Substitutions in a nanobody against a Strongyloidea ubiquitinyl hydrolase 1

The target was ubiquitinyl hydrolase 1 from Strongyloidea, possibly a single domain of it.

Target sequence: MVVWFDGRLPVERIRFENLSAVIVNVPTCNYIPLWKGRHWYTILRQETGRFFNLDSKLNQPEEITDIVQYCRNLLSRTQDANQLFLVGKGDPSSFLHPE

Starting nanobody, numbered sequentially along the chain: EVQLVESGGGLVQPGGSLRLSCAASGRTSSIGLMAWFRQAPGQEREFVAGIIWSTGNLLYADSVRGRFTNSRDNSKNTLYLQMNSLRAEDTAVYYCAAEVPSELLVIDEAGGYDYWGQGTLVTVSS

Here is the predicted structure of the unmutated complex.
Amino acid sequence: MVVWFDGRLPVERIRFENLSAVIVNVPTCNYIPLWKGRHWYTILRQETGRFFNLDSKLNQPEEITDIVQYCRNLLSRTQDANQLFLVGKGDPSSFLHPE
Amino acid sequence: EVQLVESGGGLVQPGGSLRLSCAASGRTSSIGLMAWFRQAPGQEREFVAGIIWSTGNLLYADSVRGRFTNSRDNSKNTLYLQMNSLRAEDTAVYYCAAEVPSELLVIDEAGGYDYWGQGTLVTVSS
């Protein structure tokens, strides 16, 4: 199951422990403003609870030690229009903490 | 209440093309996501393509990426699916679906969608 996260909500609402992965959409570098390209990459949550950035632009997977701060930084750059997609099993309501 | 009406289905040979349309009416301003699903006999409905209304992000199942193109006409509240290089396995009833946002938009599961069209049959056969 894949769900789009409304980036206007605090990232702290995400129950990262219930996810299998986070799919990220960001701008491609070096583009003219009128010719926007987008880049997709996956952050995988391992069974240990550790998150690894599997971006194809990286030489090798990189661990993300603070997933909350990482995602907060992504969404704080509002001009980039970064998007998060939450991947997991079960009911979508389990992907968020109650407000 | 949103009403969705699909059109454009039919019989086509392998390698051919079809263009599906989904006309939305009613409270269309509340739509957060519109998508195409398909269902072959004996199978569950599967996500094909979608568009997030607020961002314009286009989403595709891996099985159709590069062959199908989703687009919209905001002035007519119409979603289009251009299907190229059709294969026998694309044979299915194609459904248009819409989701009203809450805090999340469910992408790839039919159970997350609030409104459905009647379906249009696409048959790919020689």

All structures were computed, and every effect on binding is a prediction from the modelled interface rather than a measurement.

E103P, in the binder's CDR3, was expected to give a stronger binder than the starting design. Glu103 had rested against the target's Leu9 and Leu96 and formed a salt bridge with Arg13, but it also lay near the like charge of the target's Glu99. Pro103 kept only Leu9 of these and gained a backbone-to-backbone hydrogen bond with the target's Asp6, while the binder's Ile52 lost contact with the target's Phe85. Proline restricts the backbone and may have held the loop in a shape suited to the new bond. This variant became the current lead.

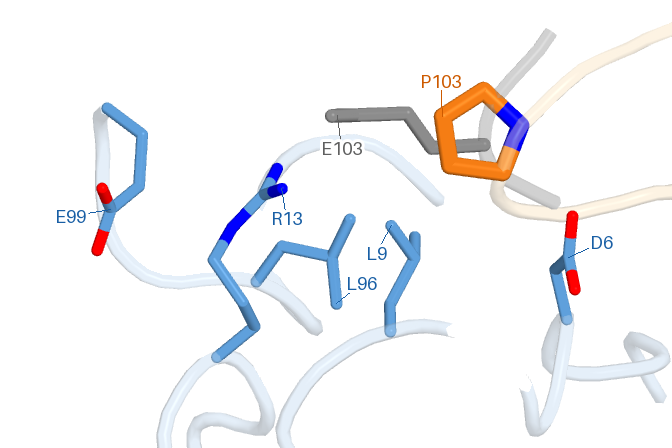
E103P, with the old side chain in gray, the new one in orange, and the target's Asp6, Leu9, Arg13, Leu96 and Glu99 in blue. Here and below, any dashes link polar atoms that lie close in one sampled model; the text counts only contacts that most of the models share.

With D108E, also in CDR3, the predicted binding stayed about the same. Asp108 had touched the target's Met1 and Val2 and hydrogen-bonded to the Val2 backbone, whereas the longer Glu108 held no lasting contact. Nearby, the binder's Val106 exchanged the target's Pro92 for Met1, and Ile107 lost its packing against Val2. The aspartate's contacts therefore seemed dispensable, but the lead was kept.

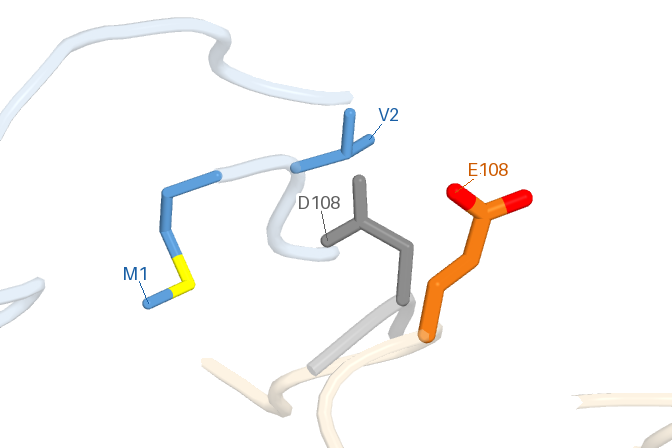
D108E beside the target's Met1 and Val2.

V106F was expected to be a much weaker binder than the current lead. In the lead, this CDR3 valine sat against the target's Val3 and Pro92. With phenylalanine, the nanobody could not be placed reliably on the target, so there were no new contacts to inspect. One possible reading is that the site fitted a compact, branched side chain and could not accommodate a ring.

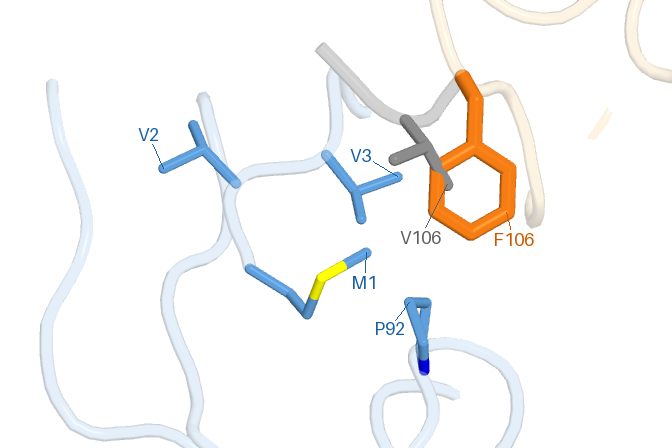
V106F with the target's Met1, Val2, Val3 and Pro92.

A much weaker binder was also predicted for E109L. Glu109, in CDR3, had lain against the target's Met1, and the leucine variant yielded no trustworthy bound arrangement. Leucine might seem a natural partner for methionine, and the old contact does not explain so large a loss.

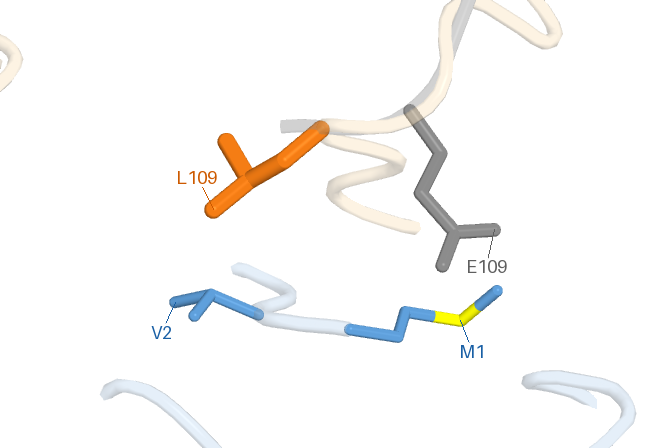
E109L laid onto the earlier design's pose, near the target's Met1 and Val2.

N57L, in CDR2, was expected to make the nanobody a stronger binder. Asn57 had contacted the target's Gln83, and Leu57 kept that contact while also reaching Phe85. The binder's Ile107 now met Phe85 as well. Leucine is close to asparagine in size but nonpolar, so it probably made a better cover for the aromatic ring. The current lead now carried N57L/E103P.

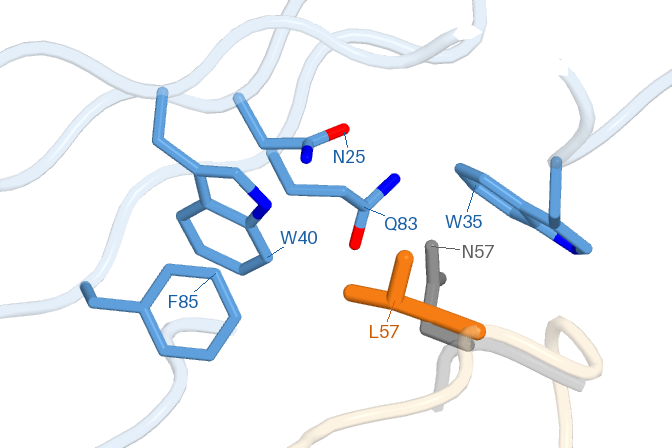
N57L among the target's Asn25, Trp35, Trp40, Gln83 and Phe85.

The L104M variant was expected to be a weaker binder. Leu104 of CDR3 had nestled among the target's Val3, Phe5, Pro92 and Leu96. Methionine retained the others but lost Phe5, and the binder's Val106 lost Val3. Both side chains are hydrophobic, so shape was the likely difference: branched leucine appeared to fill this site better than the slender, flexible methionine.

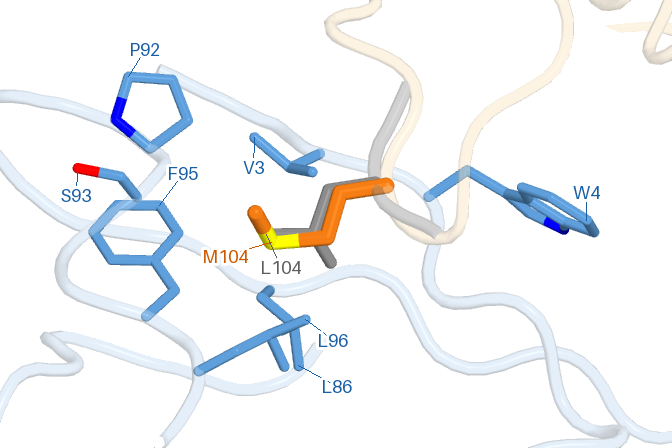
L104M with surrounding target residues, including Val3, Pro92, Phe95 and Leu96.

G56L left the expected binding essentially unchanged. Neither the CDR2 glycine nor the leucine kept a steady contact with the target. A hydrophobic side chain generally helps an interface only when it finds a surface to bury against, and this one apparently found none. Gly56 stayed.

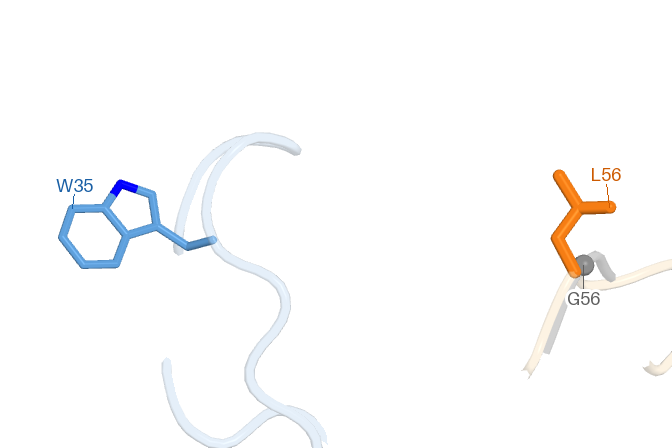
G56L near the target's Trp35.

For E99Q, in the binder's CDR3, the prediction was neither a stronger nor a weaker binder. The position had no persistent target contact with or without its charge. The binder's Val106 and Ile107 both lost contact with the target's Val3, at no evident cost, and the substitution was not carried forward.

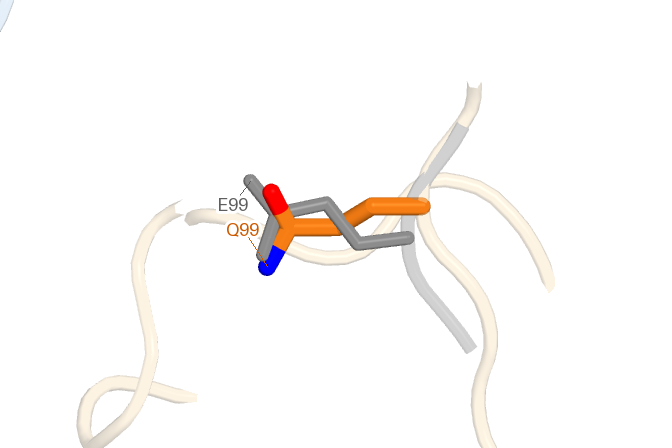
E99Q in the binder, with no target residue close enough to be drawn.

T55Y was expected to bind about as well as the current lead. Thr55, in CDR2, had only grazed the target's Trp4 and Gln83, while the larger tyrosine settled against both and reached Ala81. The added contact brought no predicted benefit, a reminder that touching more surface need not improve an interface. Thr55 was retained.

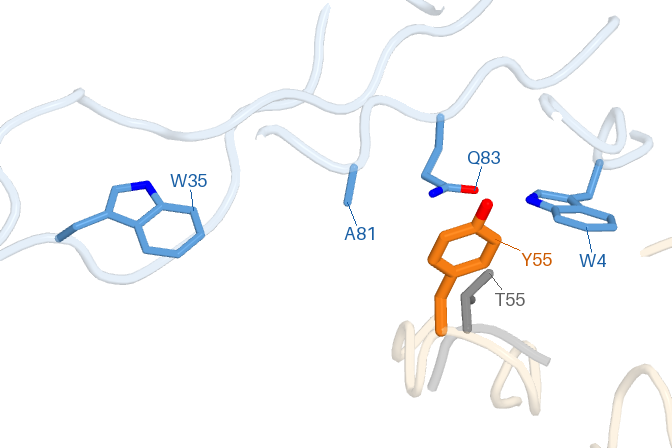
T55Y with the target's Trp4, Trp35, Ala81 and Gln83.

L59R made for a far weaker binder in the prediction. Leu59, in CDR2, had leaned on the target's Trp40 and Phe85, and with arginine no dependable complex emerged. Arginine can stack against aromatic rings, but here a long, charged side chain was probably a poor replacement for a compact one that could be buried without the cost of stripping water from a charge.

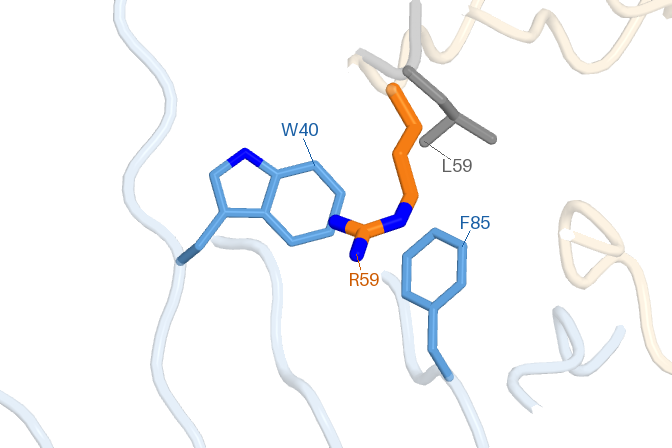
L59R laid onto the earlier design's pose, beside the target's Trp40 and Phe85.

P103E, which restored the original CDR3 residue, was expected to be a weaker binder than the current lead. Glutamate kept the contact with the target's Leu9 and recovered both Leu96 and the salt bridge with Arg13, but the backbone hydrogen bond with Asp6 disappeared. The exchange had now favored proline in both directions, suggesting that backbone pairing and loop shape were worth more here than the salt bridge.

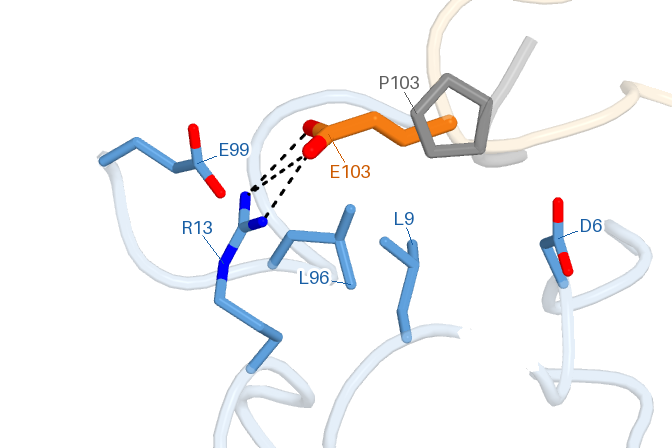
P103E with the target's Asp6, Leu9, Arg13, Leu96 and Glu99.

No real change in binding was expected from G56I. Like the glycine it replaced in CDR2, isoleucine formed no stable contact with the target. Branching closer to the backbone than in leucine made no apparent difference, and the lead stood.

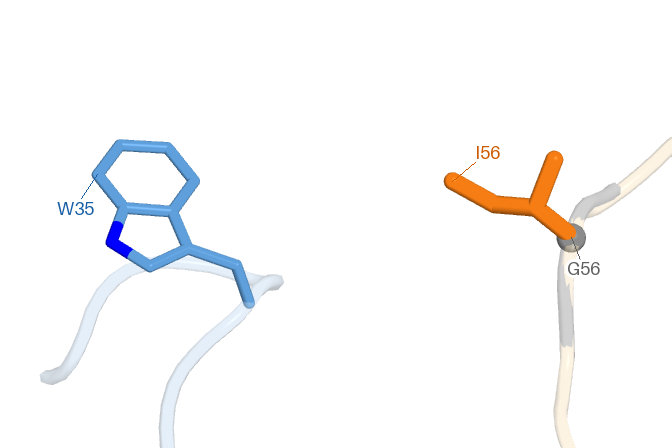
G56I near the target's Trp35.

D108L came out as a comparable binder in the prediction. Leucine still touched the target's Val2, but it gave up the aspartate's contact with Met1 and its hydrogen bond to the Val2 backbone. The binder's Val106 lost the target's Val3, and Ile107 lost packing against Val2 and Val3. Together with D108E, this suggested that position 108 needed neither its charge nor that hydrogen bond. Asp108 remained, since nothing was gained.

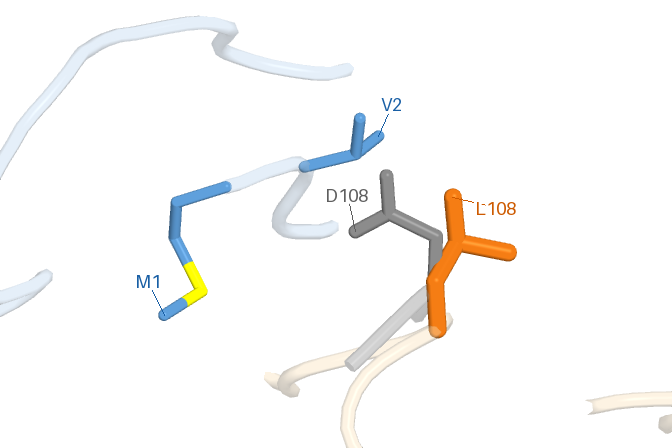
D108L beside the target's Met1 and Val2.

With G56W, the expected strength of binding again matched the current lead. Even tryptophan made no sustained target contact where glycine had made none. Leucine, isoleucine and tryptophan had all been tolerated without benefit, which suggested that a side chain at this CDR2 position stayed clear of the interface. The glycine was kept.

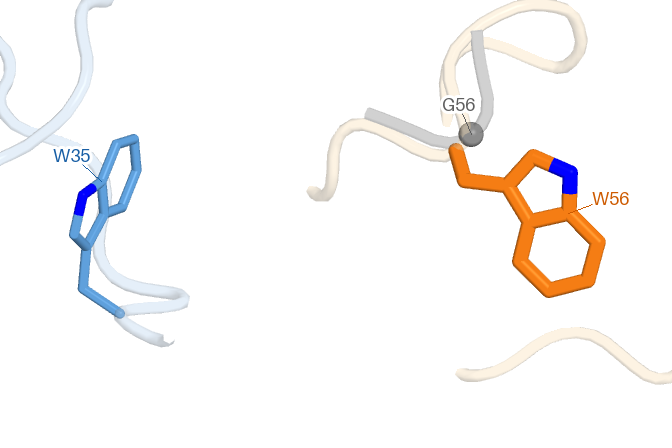
G56W near the target's Trp35.

V106A was expected to be a far weaker binder. Alanine lacks the branches with which this CDR3 valine met the target's Val3 and Pro92, and the variant had no reliably predicted position on the target. Both a larger and a smaller residue had now fared badly, pointing to a narrow requirement for size and shape. Since other variants had lost one or the other of those contacts harmlessly, valine may also have supported the loop's extended conformation.

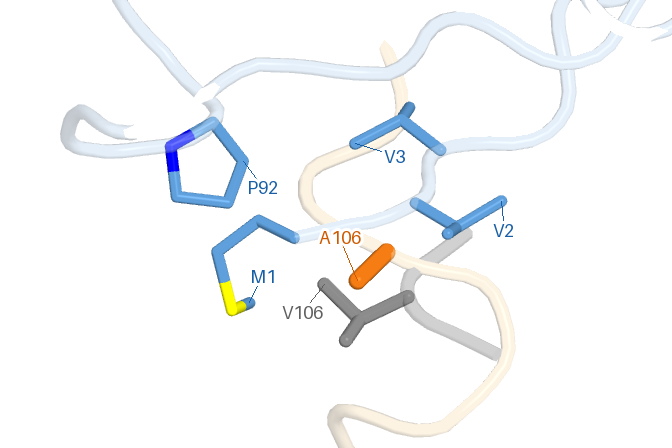
V106A with the target's Met1, Val2, Val3 and Pro92.

For L58P, in CDR2, a stronger binder was expected. Leu58 had only brushed the target's Trp40, whereas Pro58 lay against Trp35, in a target loop. Proline's ring often sits well on an aromatic face, and its restricted backbone may also have shaped CDR2 to meet this tryptophan. The variant became the current lead.

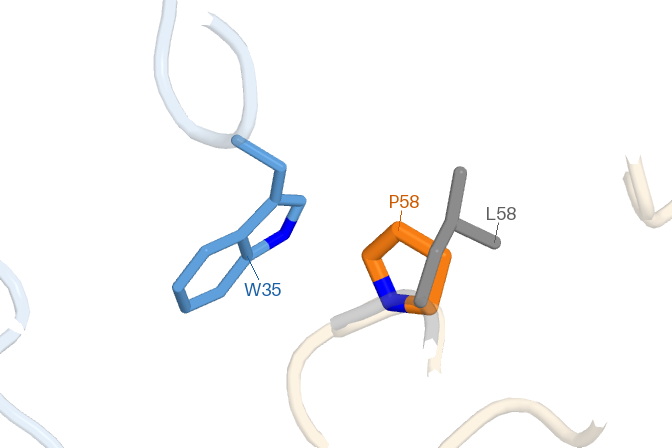
L58P beside the target's Trp35.

The best design overall carried N57L/L58P/E103P. It was expected to be a much stronger binder than the starting nanobody, and its interface was predicted with confidence.

Final sequence: EVQLVESGGGLVQPGGSLRLSCAASGRTSSIGLMAWFRQAPGQEREFVAGIIWSTGLPLYADSVRGRFTNSRDNSKNTLYLQMNSLRAEDTAVYYCAAEVPSPLLVIDEAGGYDYWGQGTLVTVSS

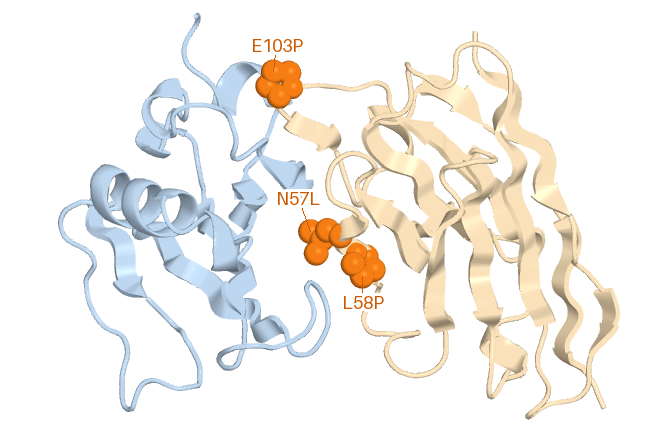
The whole final complex, with the target in pale blue, the binder in pale orange, and the side chains that differ from the start as orange spheres.

The predictions favored a CDR3 that ran alongside the target's first strand, with the binder's Ile107, Leu105 and Pro103 pairing backbone to backbone with the target's Val2, Trp4 and Asp6. Along this stretch they preferred proline to glutamate at 103, and valine to a larger or smaller residue at 106. At 104 they preferred leucine, which in the final design sat among the target's Val3, Phe5, Pro92, Phe95 and Leu96. Glu109, beside the target's Met1, was best left in place, although the reason was unclear.

In CDR2, the predictions favored compact nonpolar side chains against the target's aromatic residues: Leu57 on Trp35 and Phe85, Pro58 on Trp35, and Leu59 on Trp40 and Phe85. In the final design, the backbones of the binder's Thr55 and Gly56 also hydrogen-bonded to the target's Trp35. Added bulk at binder positions 55 and 56 offered no predicted gain, nor did the substitutions tried at 99 and 108. The changes to avoid, on these predictions, were arginine at 59, glutamate at 103, methionine at 104, phenylalanine or alanine at 106, and leucine at 109.